Client: Which surface does my binder cover? It is a 71-residue minibinder against cobalt-precorrin 5A hydrolase/precorrin-3B C17-methyltransferase from Gammaproteobacteria, possibly just one domain of it.

Target sequence: MKKDLTRCKGMPGVILGLGCRPGIPVAALERALGEGLTRVGLGPEAVQGVATIDRRGEEAGIQDLCRGHAWPLWCYPAQVLARVPVPHPSAALRRRLGTGSVAAAAALLAAGAPVRDLLLERHVYRDGEGQVVVAVARLPDMGAG

Starting binder: SRREEFAEKALKIYEKFGLGPFYERLKRYVSKEDFSVKNVIKEIRKNLENPNPLFTEEAKKELRELVKEFE

The two are predicted to dock like this:
Amino acid sequence: MKKDLTRCKGMPGVILGLGCRPGIPVAALERALGEGLTRVGLGPEAVQGVATIDRRGEEAGIQDLCRGHAWPLWCYPAQVLARVPVPHPSAALRRRLGTGSVAAAAALLAAGAPVRDLLLERHVYRDGEGQVVVAVARLPDMGAG
Amino acid sequence: SRREEFAEKALKIYEKFGLGPFYERLKRYVSKEDFSVKNVIKEIRKNLENPNPLFTEEAKKELRELVKEFE
Repeated sequence: MKKDLTRCKGMPGVILGLGCRPGIPVAALERALGEGLTRVGLGPEAVQGVATIDRRGEEAGIQDLCRGHAWPLWCYPAQVLARVPVPHPSAALRRRLGTGSVAAAAALLAAGAPVRDLLLERHVYRDGEGQVVVAVARLPDMGAG
Repeated sequence: SRREEFAEKALKIYEKFGLGPFYERLKRYVSKEDFSVKNVIKEIRKNLENPNPLFTEEAKKELRELVKEFE
């Protein structure tokens, strides 16, 4: 992630894209997003929303995460995510879920951002509770010159 | 006012076509006293060129018509 100190007037906004296994607890999601945001030099205050695949939108952990941070949650069907270009799509994931990407595709889709604004394509957090994939997409400034 | 008319129409289009993240960002931006119609039009034009699948052809058509009316 590039650091741009000349943009200090407004906080750059980001969308978190999340992929996870069923049953992931909120504590694992918190650790995963904390690591991902740290890798791009941001904190949770930069996050303007969370995006994921439809089947994960009802996960208690994701709901608790978004509620606790007052973040909106956007969920998308696999066939929509499959149409989002990402740098490194997975053929195995496409066979299992119908999309080659969840976290990165969801982040870009919700941010309305081109691939160059994908600050983090894939941060994998793994522990005994499961696996979380975090992506971070920058929100474009509204028409700033 | 004409600025407010533009903002209302743009928000209605985003809401009509289920463009939630774009609706939320636009709503926040146009709540500013000094928001720029030119900046919103520039953003809409970027979205018309964006391969993002949320922008259906029907949504793009209405957005093009809006831009033409206010540019």

Consultant: It covers a largely nonpolar stretch running from the target's strand residues W74 and Y76, across L109 to G112, to the C-terminal tail around M142. The binder's second helix lays P21 and E24 against W74, F22 against G112 and R25 against L139. Its third helix meets the tail, and the following loop sets P53 and L54 against L109. Every structure and binding effect here is a computed estimate, presumably reasonable but never measured.

Client: The first step is S31D/E43H/K46E. How does it fare?

Consultant: It is predicted to strengthen binding and becomes the incumbent, the design to beat. Binder E43 touched target M142, while H43 also reaches P140, and binder N39 gains a hydrogen bond to the M142 backbone. A ring may suit that nonpolar patch better than a carboxylate. D31 and E46 make no lasting contact here, but no mutation can be credited separately.

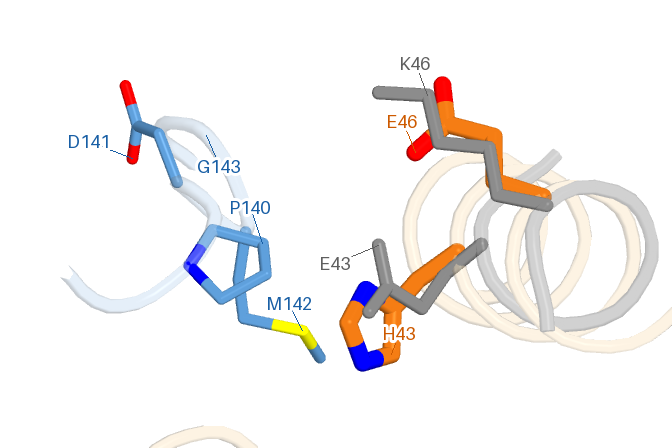
E43H and K46E near target P140 to G143, with old side chains gray, new ones orange and target residues blue. These views use one predicted model apiece and draw its polar contacts as dashes; the text goes by what most predictions agree on, which may be fewer bonds.

Client: What about R25W/D34K/F35S?

Consultant: The calculation strongly disfavors it, and yields no reliable binding mode. Binder R25 lay along target L139 and M142 and hydrogen-bonded to the A111 backbone, a double role that rigid tryptophan may not manage. Binder D34 and F35 only grazed the tail, though they could share the blame.

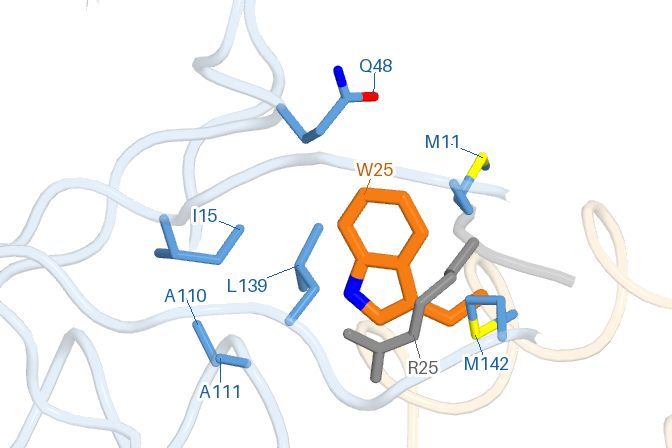
R25W among target A111, L139 and M142.

Client: And P21F/F22L/N39H?

Consultant: This is a far poorer predicted binder, with no trustworthy placement. Binder P21 fitted against target W74 and A110, F22 covered G112, and N39 bonded to the tail's backbone. Phenylalanine may be too bulky for the proline's spot, but all three contacts change at once.

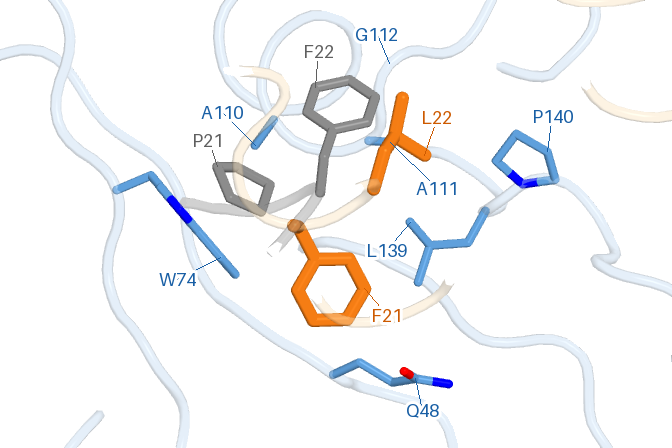
P21F and F22L near target W74, A110 and G112.

Client: What does N52Y do?

Consultant: It is predicted to weaken binding greatly. Binder N52 hydrogen-bonded to the backbone of target L109. The tyrosine bonds to the A113 backbone instead and spreads over V84, L108, L109 and G112, while binder R28 loses its contact with target Q48. The wider contact apparently fails to repay those losses.

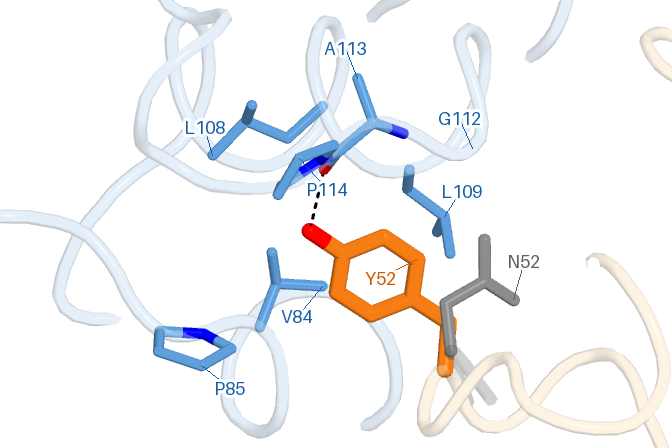
N52Y beside target V84, L109, G112 and A113.

Client: Next is F22T/E24Q/N39F.

Consultant: It is heavily disfavored by the calculation, and its position on the target is uncertain. Threonine offers less surface to target G112, and phenylalanine cannot make binder N39's side-chain hydrogen bonds. E24Q, beside target W74, looks milder, but its effect is not separable.

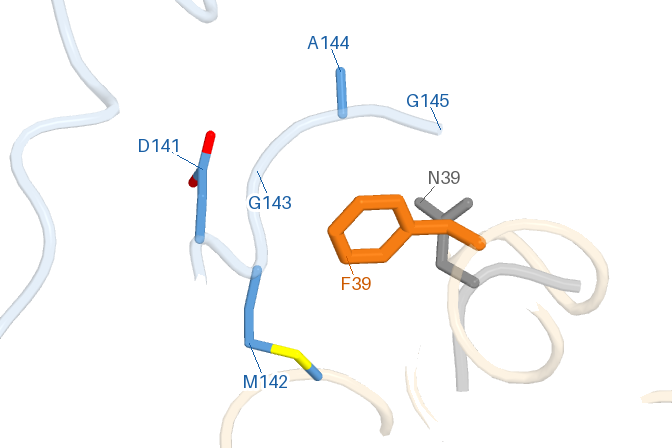
N39F beside the target tail, D141 to G145.

Client: How about F22A/R28K/P53F?

Consultant: Predicted binding is much weaker, with no dependable complex. The binder gives up its ring over target G112, the arginine bonded to Q48, and the proline nestled among V80, R83, V84 and L109. Any of these could matter.

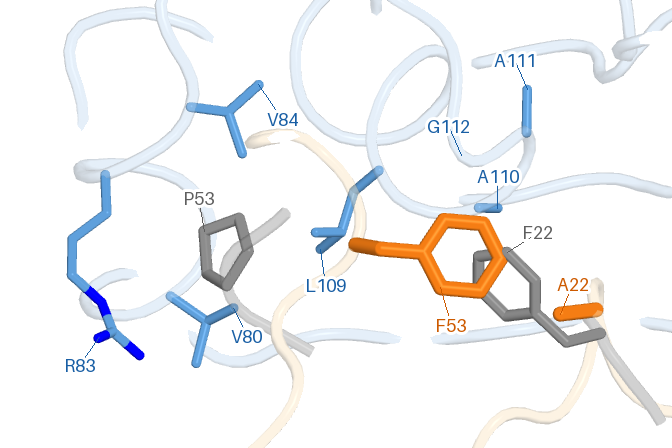
P53F and F22A, laid onto the earlier design's pose, near target V80, R83, L109 and G112.

Client: What happens with N39D?

Consultant: The calculation disfavors it. Binder N39 hydrogen-bonded to the backbone of target M142 and A144, whereas aspartate keeps no stable contact. The shapes are alike, so the loss of the amide's hydrogen donor, or the added charge, is the likely cause.

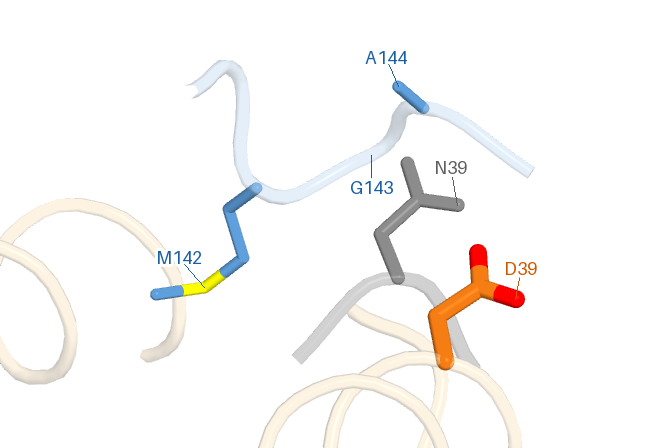
N39D near target M142, G143 and A144.

Client: And N39E?

Consultant: It too is a poorer predicted binder. Glutamate only brushes target G143 and A144, so extra length does not restore the bonds. With either acid, binder R28 and S36 also lose their contacts with target Q48 and G145.

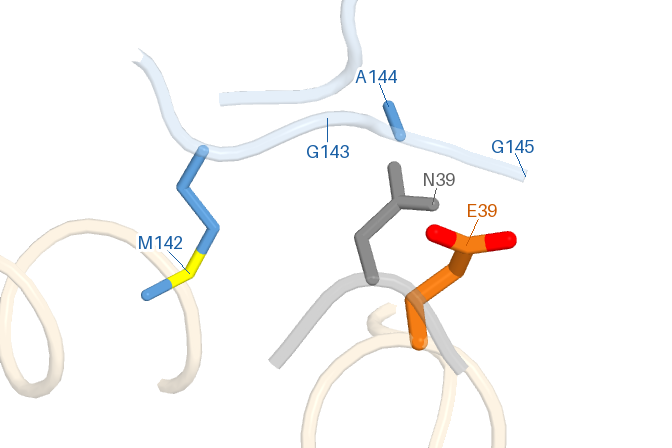
N39E alongside target M142 to G145.

Client: What about Y29F?

Consultant: That is predicted to weaken binding. The ring still rests on target M142, but binder N39 loses its bond to that residue's backbone, and R28 its contact with Q48. The hydroxyl has no steady bond of its own in this incumbent, so its role may be indirect.

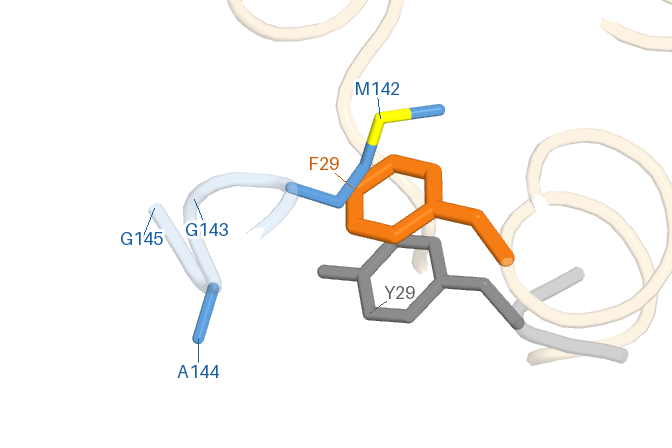
Y29F near target M142 to G145.

Client: Then P21L/E24Q/H43F?

Consultant: The calculation strongly disfavors it and cannot place it with confidence. Both binder residues against target W74 change, along with the histidine on P140 and M142. This again suggests little room at position 21, without isolating it.

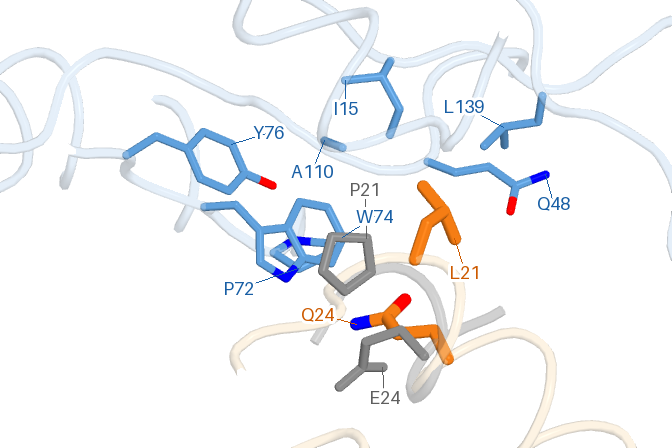
P21L and E24Q near target W74, Y76 and A110.

Client: How does R25L/P53V/L54A do?

Consultant: It is a much poorer predicted binder, and it sits differently. Binder L25 keeps nonpolar contact with target L139 and M142 but cannot bond to A111. V53 moves from the patch around V80 to G112, A54 no longer reaches Y76 or L109, and N52 loses its bond to L109. New contacts with the tail do not seem to compensate.

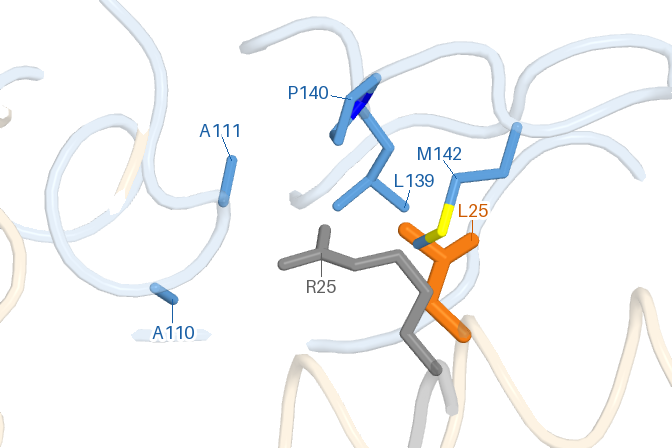
R25L among target A111, L139, P140 and M142.

Client: What about D34K?

Consultant: The calculation favors it, so it becomes the incumbent. Binder D34 merely grazed target G145, while K34 forms a backbone-to-backbone hydrogen bond with A144. Binder Y29 now bonds to target D141 and the M142 backbone, though N39 loses its bond to M142. Removing an acid near the target's acidic end may let the tail settle differently. It also suggests D34K was not the problem in the second step.

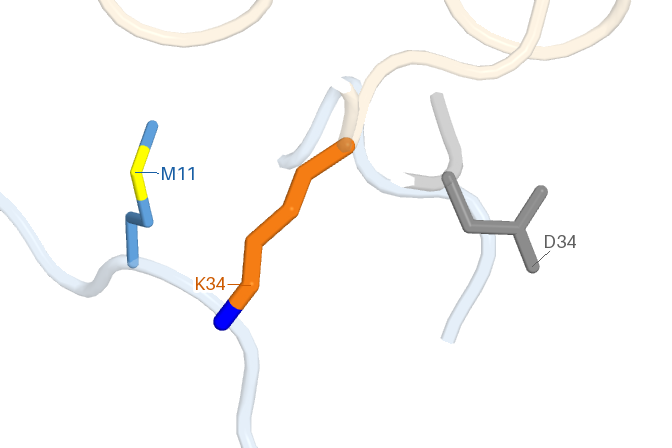
D34K, with the old binder laid onto the new pose and target M11 drawn.

Client: And K32I?

Consultant: Predicted binding is essentially unchanged, so the incumbent stays. Isoleucine touches target M11, where the lysine had no lasting contact, but this peripheral touch seems to add little.

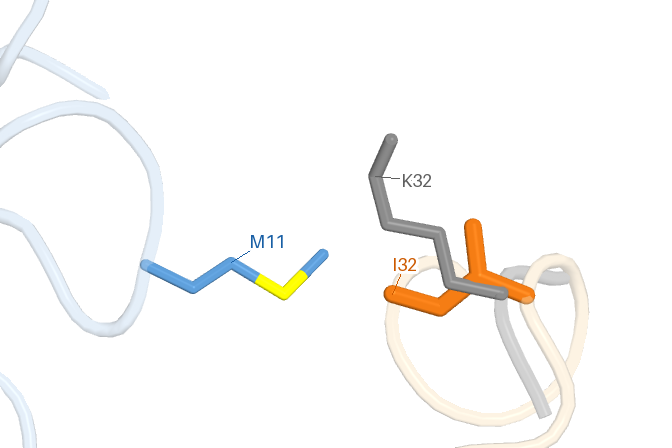
K32I beside target M11.

Client: What does V37I do?

Consultant: It makes a better predicted binder and is carried forward. Neither side chain holds a target contact, so the contacts do not explain this. The extra carbon might steady the binder's third helix.

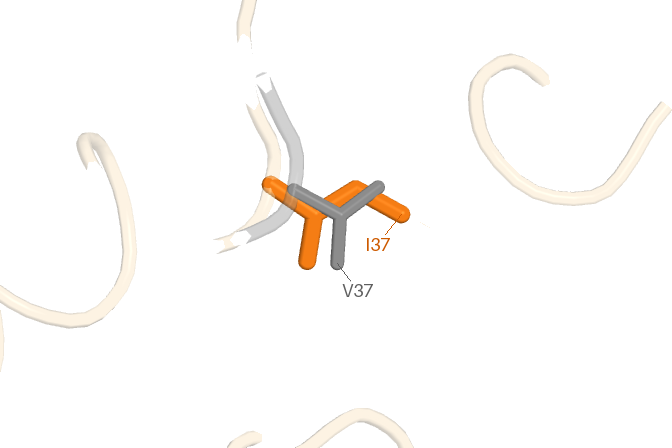
V37I, with no target residue close enough to draw.

Client: How about N52Y on this incumbent?

Consultant: It is disfavored by the calculation. This time tyrosine keeps the bond to the target's L109 backbone and lies against L109 and G112, while binder R25 trades a backbone bond with target P140 for one with A111. These contacts offer no clear reason for the decline.

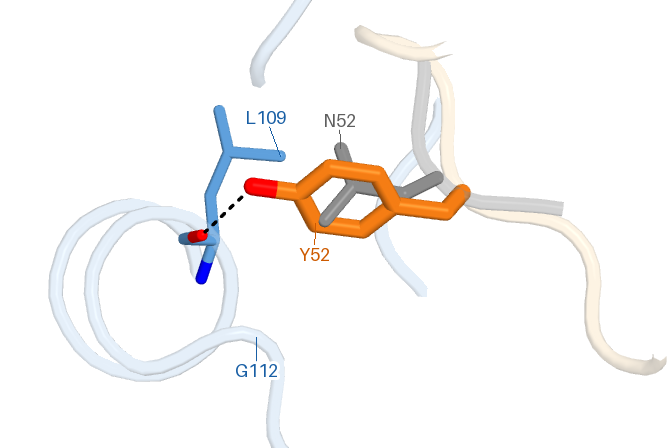
N52Y next to target L109 and G112.

Client: And E24D/E46D/N52E?

Consultant: It is predicted to weaken binding sharply. Binder D24 still touches target W74, and D46 keeps the salt bridge that E46 makes with target R116 in this incumbent. E52, however, loses the L109 hydrogen bond and hardly reaches that residue. An acid unable to donate that bond is the main suspect, though shortening the other two may also cost something.

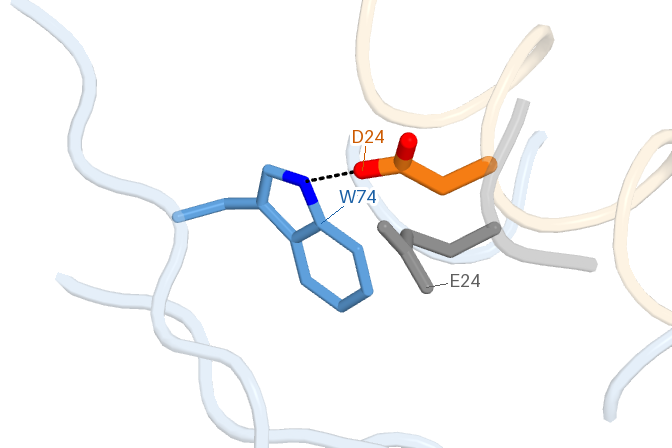
E24D against target W74.

Client: What about E49K?

Consultant: It is a poorer predicted binder. Neither residue holds on to the target, yet binder N47 loses its bond and contact with target G112, and R25 switches from the P140 backbone to A111. The charge reversal may disturb this end of the binder's third helix.

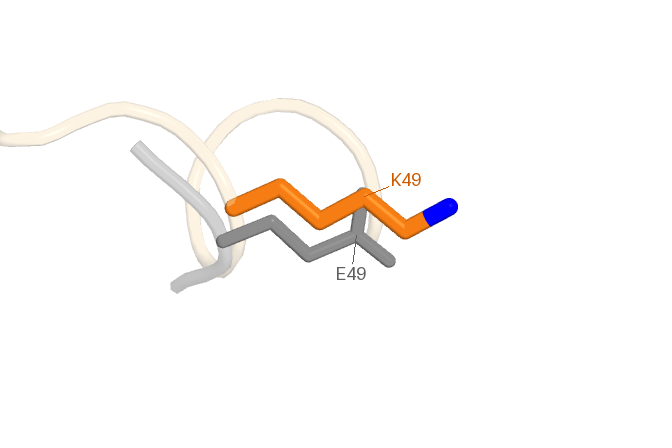
E49K, with no target residue near enough to show.

Client: Next, R25K/K32R/V40A.

Consultant: The calculation rates it about level, and the incumbent stays. Binder R25 bonded to target Q48 and the M11 and P140 backbones. Lysine bonds to A111 instead and still lies along L139, so a long, positive donor seems acceptable. R32 touches target M11 as K32 now does, and A40 keeps only a trace of the valine's contact with M142.

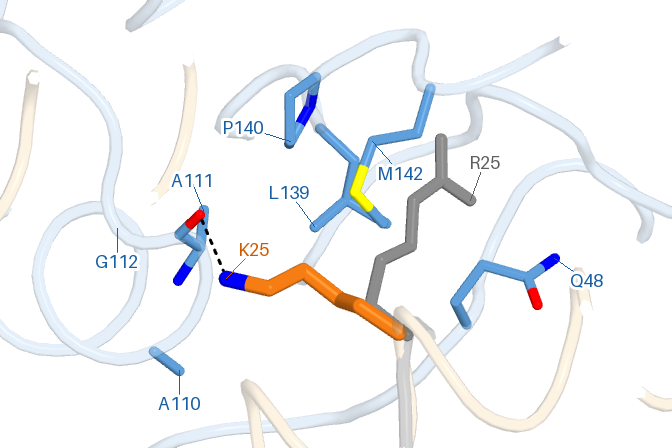
R25K among target Q48, A111, L139 and P140.

Client: And F35L/P51D/N52Y?

Consultant: That is predicted to strengthen binding and becomes the incumbent. Binder Y52 bonds to the target's L109 backbone and covers L109 and G112, as it did alone. L35 touches M142 more lightly than phenylalanine did, D51 has no stable target contact, and binder S36 gains contact with G143 and A144. Since N52Y alone was disfavored on the same incumbent, F35L, P51D or both appear to make the difference, perhaps by letting the binder's loops adjust.

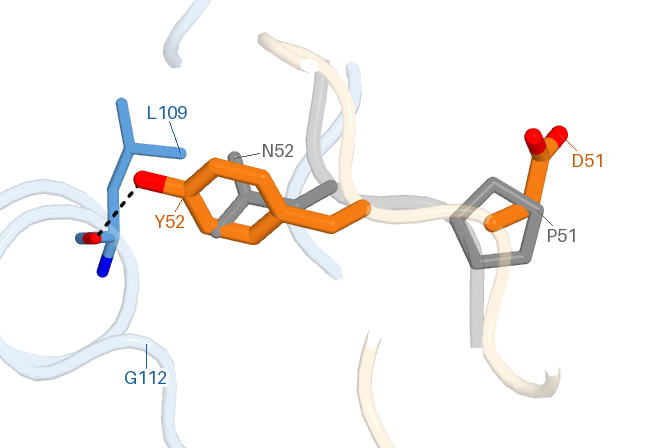
N52Y and P51D near target L109 and G112.

Client: Which design is best overall?

Consultant: That one, carrying S31D/D34K/F35L/V37I/E43H/K46E/P51D/N52Y. It is a far better predicted binder than the start, with a confidently modelled interface.

Final binder: SRREEFAEKALKIYEKFGLGPFYERLKRYVDKEKLSIKNVIKHIRENLENDYPLFTEEAKKELRELVKEFE

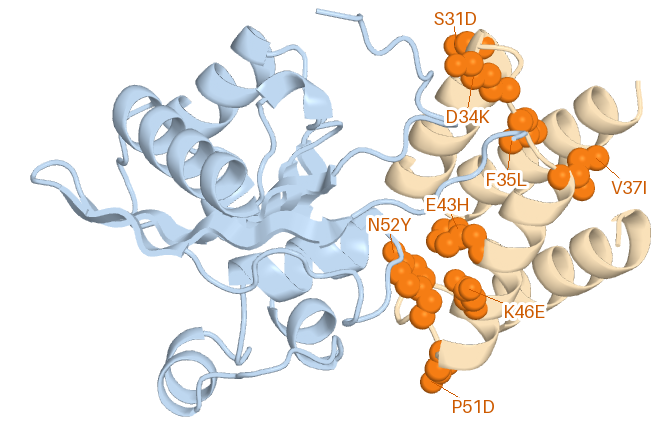
The final complex, with the target pale blue, the binder pale orange and side chains that differ from the start as orange spheres.

Client: So what does this target want from a binder?

Consultant: The predictions favor nonpolar contact combined with hydrogen bonds to the target's exposed backbone. On the binder, they favor compact P21 against target W74 and A110, aromatic F22 over G112, and P53 and L54 around L109, although these were only changed in combinations. Position 25 suits arginine, or perhaps lysine, lying along target L139 while donating a hydrogen bond.

Around target M142, they favor the binder's Y29 with its hydroxyl, an amide at 39, probably histidine at 43, and lysine over aspartate at 34. Binder N47 bonds to target G112 and E46 pairs with target R116. Position 52 appears to need a donor for the L109 backbone, with tyrosine favored only alongside F35L/P51D. Away from the interface, isoleucine is preferred at 37.

The predictions argue against acids at binder position 39 and probably 52, lysine at 49, bulk at 21, purely hydrophobic side chains at 25, and replacing several central contacts at once.